User: The target is a UBX domain-containing protein from Mesangiospermae: MQKASVLIRFPTGERKERRFNSSTTITSLYDYVDSLDCLKAEKYSLVSNFPRVTYGPEKHSQTLEEAGLHPQASLFIEIEQ

The starting antibody Fv, numbered sequentially along each chain, is: VH: EVQLVESGGGLVQPGKSLKLSCEASGFTFSKQDMHWVRQAPGRGLESVAYINYQGSTKKYADAVKGRFTVSRDNAKNLLFLQMNILKSEDTAMYYCARDGYLGTYWGQGTMVTVSS VL: DIQMTQSPSSLPASLGDRVTINCQASQDLFGAVNWYQQKPGKAPKLLIYYAYNLADGVPSRFSGSGSGRDSSFTISSLESEDIGSYYCQQDVSSLWTFGPGTKLEIK

Predicted structure:
């Protein structure tokens, strides 16, 4: 079973790492971030850089492997206004 | 056309202060974390300071804690480094660098020389 | 507080050589390692991000790898424009840490 290490960069400057099965979906990343309750119900997107990809609802069913977030990835939180 | 332009460097005596500025253009500065990184002549890269895009979290290298303060003015697209109690070992080229989802980008640097 | 080491510190090489630079961290980086090239008198330029991804416009002769505490950077066939200094950098923590650098020189 392949793992993906995902480092998530929060607006506060906090960096949180968690491992997921690569077969799980982008929805699992959003569920993890929501579970931390640190964005105070603000709307947000997960974004990668180089190239910039916004992981919106149309991508939530992709696996981490399909999205290129395996074996390692770093994602940013972009607060929507 | 992304630009980061550092200014405020110069020759200064030990124990004195300088304030560096970094003016950003060509991207949404208020949504990007920023860094100050320095390089002494003939030496490697050394992180100096970090500030998140909200300005709420700041981190410093041990060598500058208590002497340097990073700050930002998001309305004016400016990043600052206040350097107090300067020492000869602070002599370096100082770069500002953008971090965040738009990707890393570095300015061309401003030189600070601390000498009697 | 993450220490980074780099080997070799100086690397004389000939055009066309395969060049490898190694970087080690005091703790697991989870793939959050970047590689920079710096030419004399210039700002650092990002080449590789997150262990193995090429930055935009970087030639395919550059590559990276890494797991755990160990990372490496390779130029498959050295060209004259590749001469300069190379630095690894951890991006796990908010405050960056760089390796001490490797000076790549023409033999």
């Amino acid at each position: 079973m392949q793992k993906a290490s995902v480092l998530i960069r929060f607006p506060t400057g906090e960096r949180k790492e968690r491992r997921f099965n690569s077969s799980t979906t982008i929805t699992s990343l959003y569920d993890y971030v929501d579970s931390l309750d640190c964005l105070k119900a603000e709307k947000y997107s997960l974004v990668s850089n180089f190239p910039r990809v916004t992981y919106g609802p149309e991508k939530h069913s992709q696996t981490l492997e399909e999205a290129g977030l395996h074996p390692q990835a770093s994602l940013f939180i972009e607060i929507e206004q | 056309e992304v630009q980061l332009v550092e200014s405020g460097g110069g020759l200064v005596q030990p124990g004195k202060s300088l304030k560096l500025s970094c003016e950003a253009s060509g991207f949404t500065f208020s949504k990007q974390d920023m860094h100050w990184v320095r390089q002494a002549p003939g030496r490697g890269l050394e992180s100096v300071a970090y500030i998140n895009y909200q300005g709420s979290t700041k981190k410093y290298a041990d060598a500058v804690k208590g002497r340097f303060t990073v700050s930002r003015d998001n309305a004016k697209n400016l990043l600052f480094l206040q350097m107090n109690i300067l020492k000869s070992e602070d002599t370096a080229m100082y770069y500002c660098a953008r971090d965040g989802y738009l990707g890393t980008y570095w300015g061309q640097g401003t030189m600070v020389t601390v000498s009697s | 507080d993450i220490q980074m080491t780099q080997s070799p510190s100086s690397l004389p090489a000939s055009l066309g050589d395969r060049v490898t630079i190694n970087c080690q961290a005091s703790q697991d980086l989870f793939g959050a390692v970047n590689w920079y090239q710096q030419k004399p008198g210039k700002a650092p330029k990002l080449l590789i991000y997150y262990a193995y991804n090429l930055a935009d416009g970087v030639p395919s002769r550059f590559s990276g790898s890494g797991s755990g505490r160990d990372s490496s950077f390779t130029i498959s066939s050295l060209e004259s424009e590749d001469i300069g200094s190379y630095y690894c950098q951890q991006d796990v923590s908010s405050l960056w840490t760089f390796g001490p650098g490797t000076k790549l020189e023409i033999k």

Reply: All structures and mutation effects here are inferred from computational predictions, not measured.

User: Does combining VH Y50S and Y101R with VL F30K and D91E weaken or strengthen binding?

Reply: On the target, VH Tyr50 grazes Gly13 and Arg15, while VH Tyr101 lies against Val47, Phe76 and Glu78, hydrogen-bonding to the last. VL Phe30 rests on target Glu17, and VL Asp91 makes a salt bridge to target Arg9 and a backbone hydrogen bond to Arg15.

Predicted binding weakens greatly, and no reliable pose emerges. Losing aromatic packing may contribute, but no single mutation can be blamed.

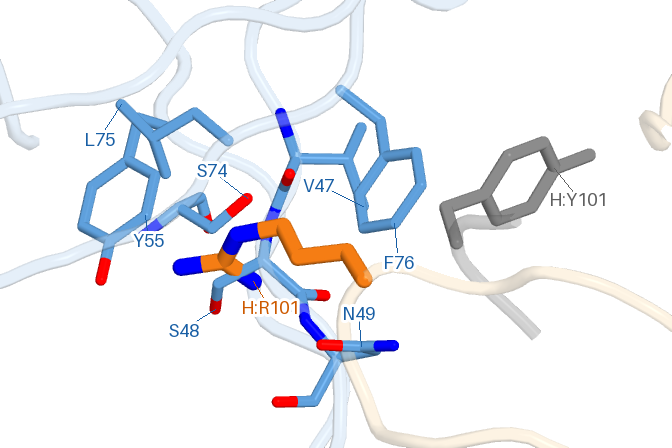
VH Y101R near target Val47, Asn49 and Phe76, with the old side chain gray, the new one orange and target residues blue. In every panel, a dashed line is a polar contact in that particular model; the description keeps to bonds found in a majority of the models.

User: Quick sanity check on VL F30D, replacing just the ring against target Glu17: gain, loss, or wash?

Reply: A predicted loss, with no dependable pose. Aspartate gives up hydrophobic surface and may repel that glutamate.

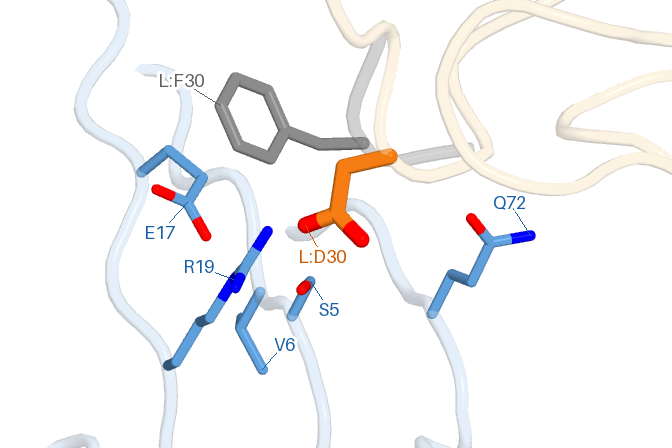
VL F30D near target Ser5, Glu17 and Arg19.

User: Would VH T57E with VL G31S, Y50E and Y52L hurt the binder's grip?

Reply: VH Thr57 hydrogen-bonds to the target's Thr12 backbone, and the VL Gly31 backbone to target Gln72. VL Tyr50 leans on target Ser74, while VL Tyr52 skims target Pro71 and Gln72.

Yes, binding is expected to weaken. The mutant cannot be placed with confidence, so the cause is unresolved.

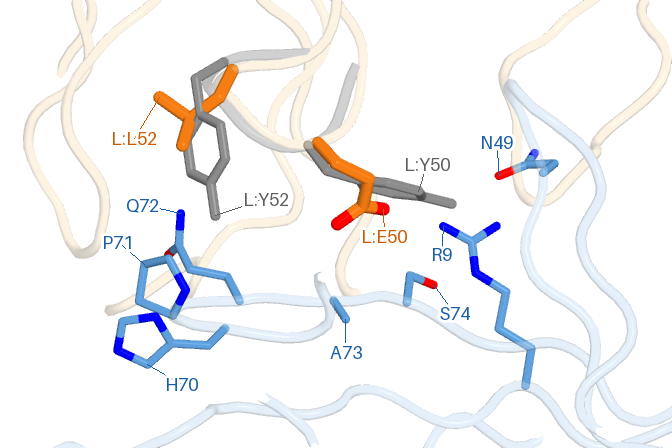
VL Y50E and Y52L near target Pro71, Gln72 and Ser74.

User: VL Ala32 only just reaches target Leu7. In which direction does A32L push binding?

Reply: Sharply upward in the prediction, so this mutant becomes the parent sequence. The leucine sits against target Ser74, and the backbone hydrogen bond to target Asn49 passes from VH Gly100 to VH Tyr101. The larger side chain probably fills space that alanine leaves open over the target's strands.

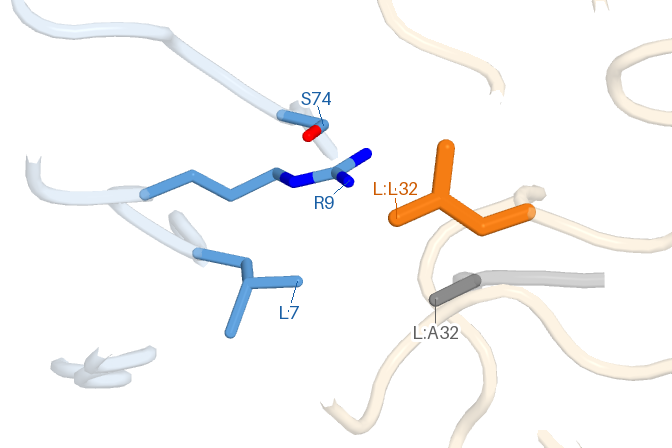
VL A32L with target Leu7, Arg9 and Ser74.

User: Does VL Y50G weaken or strengthen binding?

Reply: In the new parent sequence, this tyrosine hydrogen-bonds to target Arg9 and meets target Phe50. Removing it weakens predicted binding. Glycine merely brushes target Gln72, and VH Tyr101 trades its bond to target Asn49 for packing against Val47 and Arg52. That apparently cannot make up for the missing ring and hydroxyl.

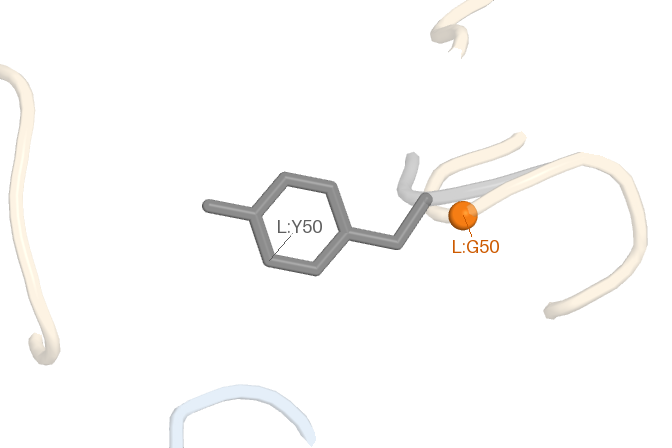
VL Y50G, with no target residue near enough to draw.

User: VH Gly103 has only glancing contact with target Phe50. Is G103S a gain, loss, or wash?

Reply: A computed loss. Serine finds no steady contact, and the pose shifts. VH Asp33 engages target Thr12 through Glu14, while VH Asn52 and Tyr53 lose contacts on the target's Pro11–Thr12 loop. Glycine may allow a CDR-H3 shape that serine disfavors.

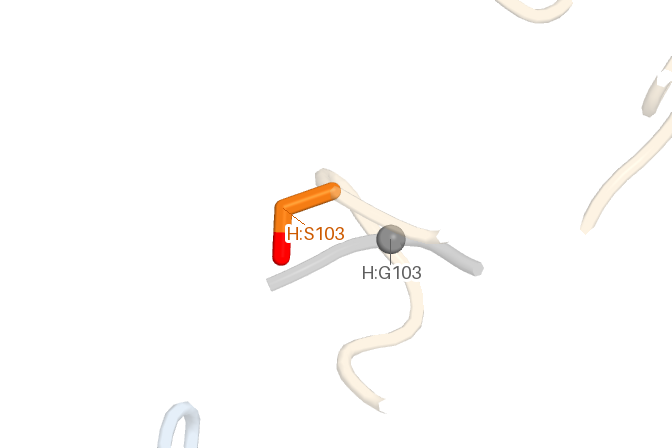
VH G103S, with no target residue within drawing range.

User: Would VH Y50Q, N52Q, Y101T and L102I together hurt the grip?

Reply: VH Tyr50 skims target Gly13 and Arg15, as VH Leu102 does target Phe50. VH Asn52 bonds to the target's Pro11 backbone and rests on Thr12. VH Tyr101 covers target Phe76 and Glu78, hydrogen-bonding to Glu78 and Asn49.

Yes, predicted binding falls steeply, leaving no trustworthy pose. Two contact patches change at once, so their contributions cannot be separated.

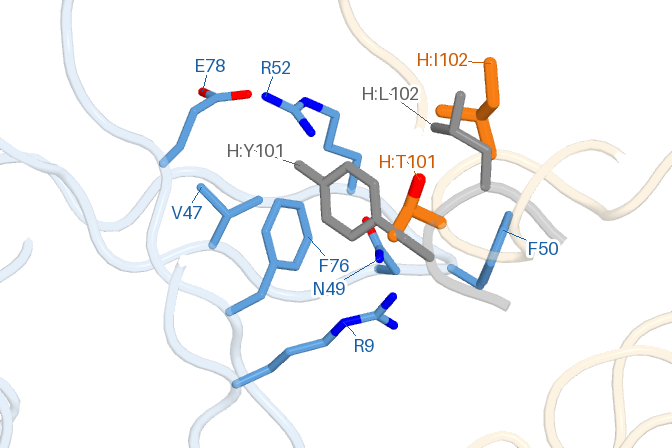
VH Y101T and L102I near target Phe50, Phe76 and Glu78.

User: In which direction does VH Y101Q alone push binding, replacing the ring over target Phe76 and Glu78?

Reply: Downward, as modelled. Glutamine keeps the backbone bond to target Asn49 but loses the packing and the Glu78 hydrogen bond. This suggests that the tyrosine side chain itself matters, offering a flat surface with a polar tip.

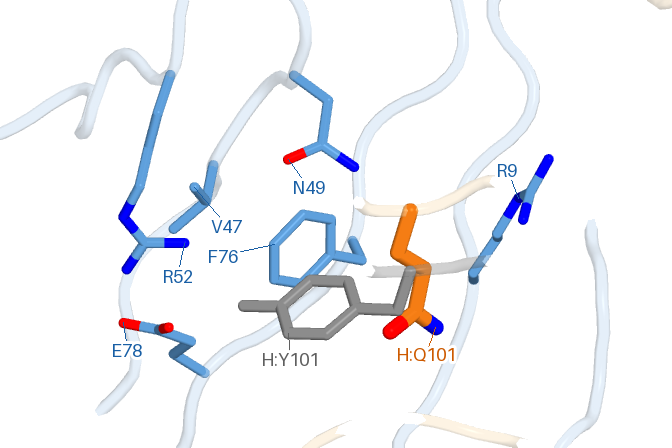
VH Y101Q with target Asn49, Phe76 and Glu78.

User: VH Asp99 forms salt bridges with target Arg9 and Arg15. Does D99E weaken or strengthen binding?

Reply: It weakens predicted binding. Glutamate keeps the bridges and lies against target Arg9, and VL Asp28 gains a hydrogen bond to target Gln72. However, VH Asn52 loses its hold on target Pro11 and Thr12, and VH Tyr101 its bond to target Glu78. The extra methylene probably nudges these other contacts out of alignment.

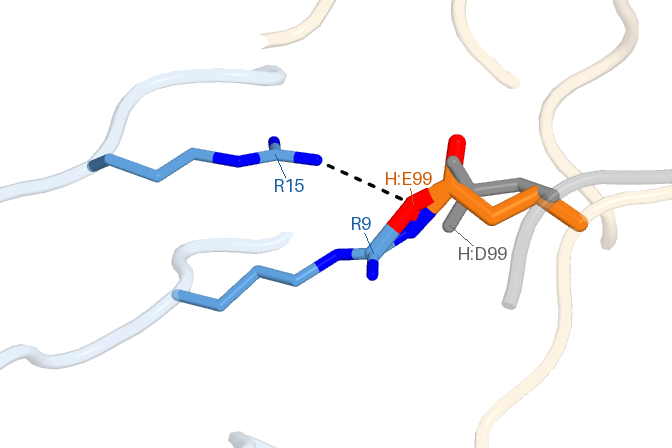
VH D99E with target Arg9 and Arg15.

User: Quick check on VH Y50T and Y101K with VL D28R and Y50W: gain, loss, or wash?

Reply: VH Tyr50 lightly touches target Gly13 and Arg15, as VL Asp28 does target Gln72. VH Tyr101 holds target Asn49, Phe76 and Glu78, and VL Tyr50 engages target Arg9 and Phe50.

It is a large predicted loss, without a credible pose. Replacing the two well-connected tyrosines is a plausible cause, though this mutant isolates neither.

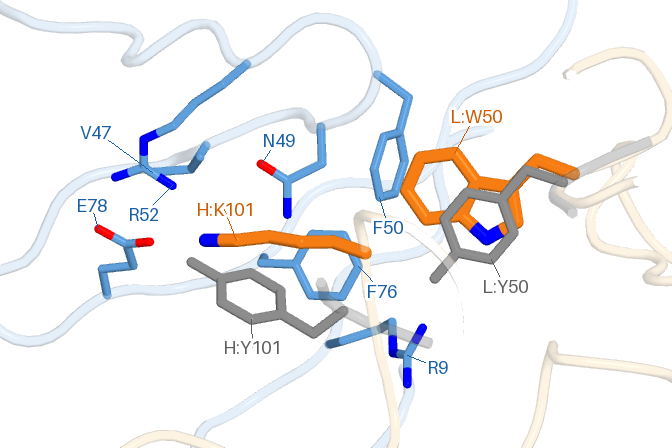
VH Y101K and VL Y50W near target Arg9, Phe50, Phe76 and Glu78.

User: Would VL Y50L, at that same contact with target Arg9 and Phe50, hurt the grip?

Reply: Yes, it is predicted to weaken binding. Leucine makes only a backbone hydrogen bond to target Gln72, and VH Tyr101 loses its bond to target Asn49. Like glycine, leucine lacks the ring and hydroxyl that seem to suit this partly aromatic, partly polar spot.

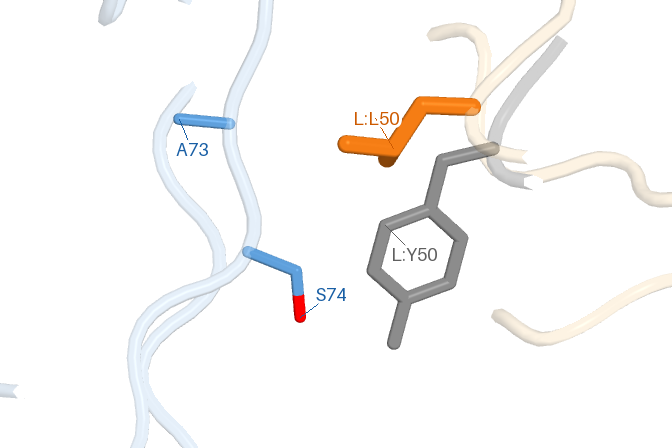
VL Y50L with target Ala73 and Ser74.

User: In which direction do VH L102Y and T104Y with VL F30I and S94Q push binding?

Reply: VH Leu102 grazes target Phe50, and VH Thr104 has no stable target contact. VL Phe30 now spans target Ser5, Leu7 and Glu17, while VL Ser94 bonds to the target's Gly13 backbone.

Predicted binding moves upward, and all four mutations enter the parent sequence. VL Ile30 and Gln94 preserve the old contacts, VH Tyr102 just reaches target Arg52, and VH Tyr104 stays unengaged. The VH Tyr101 backbone switches from target Asn49 to Arg52, while VH Gly100 and VL Tyr50 gain hydrogen bonds to target Asn49. This rearrangement may explain the gain, but no one mutation can take the credit.

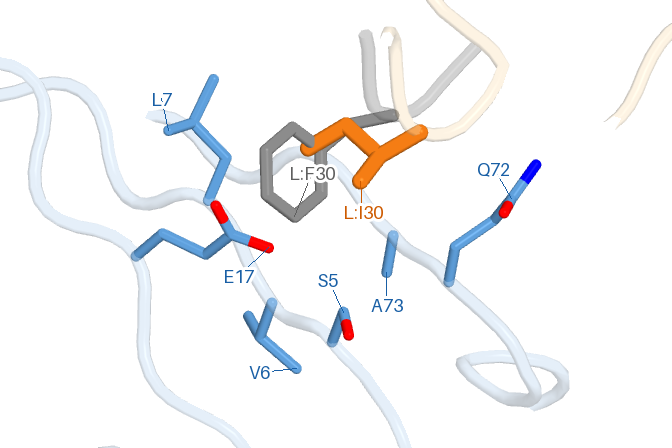
VL F30I with target Ser5, Leu7 and Glu17.

User: VL Asn53 rests against target Phe50. Does N53S weaken or strengthen binding?

Reply: Neither; predicted binding is about steady, and the parent sequence keeps asparagine. Serine gives up the contact, which suggests it contributes little.

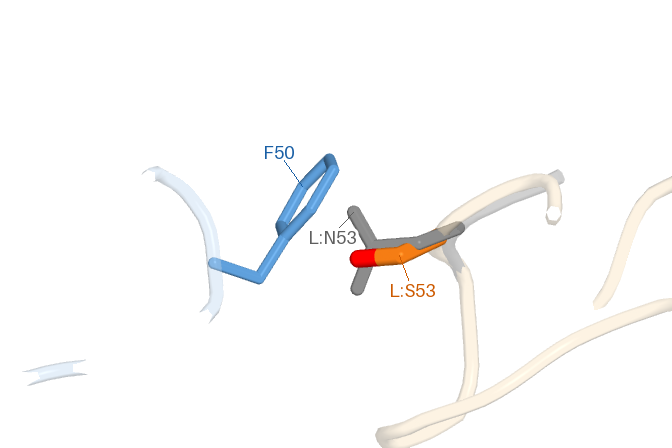
VL N53S with target Phe50.

User: VL Tyr49, in the framework, also lies against target Phe50. Is Y49I a gain, loss, or wash?

Reply: A predicted gain, carried into the parent sequence. Isoleucine still meets target Phe50, while VL Ile30 loses its packing against target Leu7. A compact, branched side chain may fit the ring better, but the contacts alone do not explain the improvement.

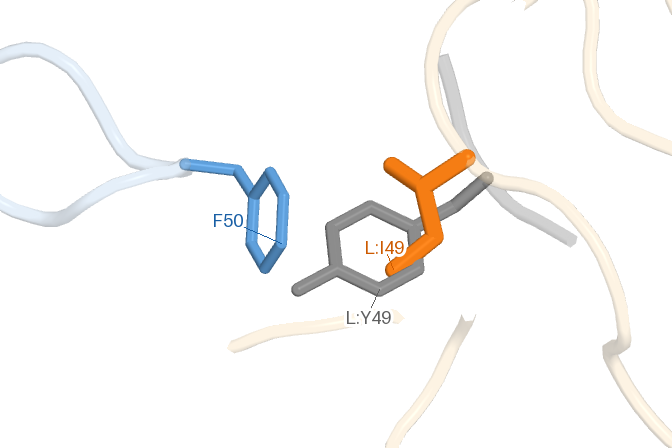
VL Y49I with target Phe50.

User: Would VH Y101W hurt the binder's grip?

Reply: The tyrosine now nestles against target Arg52, Phe76 and Glu78, hydrogen-bonding to Glu78 and, through its backbone, to Arg52.

Yes, binding is expected to weaken. Tryptophan contacts target Phe76, Ile77 and Glu78 and makes backbone bonds to Asn49 and Arg52, but lacks the Glu78 hydrogen bond. VH Tyr102 settles against target Arg52, while VL Tyr50 loses target Asn49 and VL Asn53 loses target Phe50. Together with the glutamine result, this suggests that tyrosine's size and hydroxyl both matter.

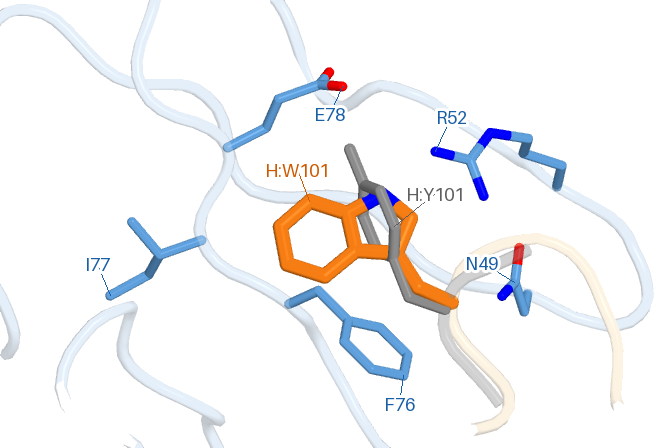
VH Y101W with target Asn49, Arg52, Phe76, Ile77 and Glu78.

User: Which design comes out best overall?

Reply: The one carrying VH L102Y and T104Y with VL F30I, A32L, Y49I and S94Q. It has a confidently modelled interface and is predicted to bind far better than the start: VH: EVQLVESGGGLVQPGKSLKLSCEASGFTFSKQDMHWVRQAPGRGLESVAYINYQGSTKKYADAVKGRFTVSRDNAKNLLFLQMNILKSEDTAMYYCARDGYYGYYWGQGTMVTVSS VL: DIQMTQSPSSLPASLGDRVTINCQASQDLIGLVNWYQQKPGKAPKLLIIYAYNLADGVPSRFSGSGSGRDSSFTISSLESEDIGSYYCQQDVSQLWTFGPGTKLEIK

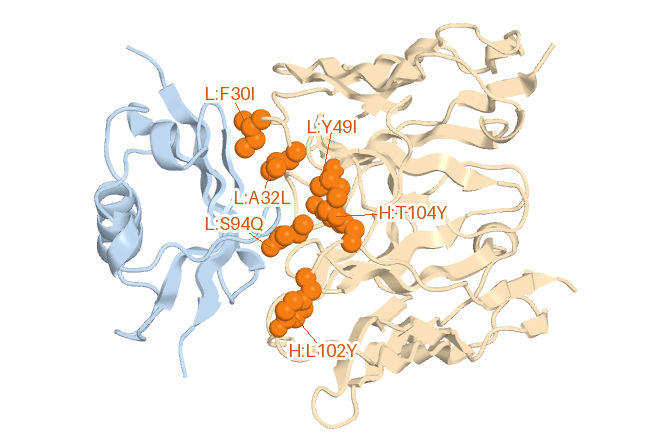
The final complex, with the target pale blue, the binder pale orange and side chains that differ from the start as orange spheres.

User: What does this target want from a binder?

Reply: The predictions favor short acidic side chains at VH 99 and VL 91 facing target Arg9 and Arg15, though only VH 99 is tested alone. They favor tyrosine at VH 101 over target Phe76 and Glu78, and at VL 50 beside target Asn49 and Phe50. Aliphatic side chains suit two other spots: leucine at VL 32 against target Leu7 and Ser74, and isoleucine at VL 49 against target Phe50. Polar VH Asn52, VH Thr57 and VL Gln94 hold the target's backbone from Pro11 to Gly13.

The predictions also favor keeping VL 30 hydrophobic and VH 103 as glycine. They argue against aspartate at VL 30, a longer acid at VH 99, and replacing either key tyrosine, even with a larger ring at VH 101.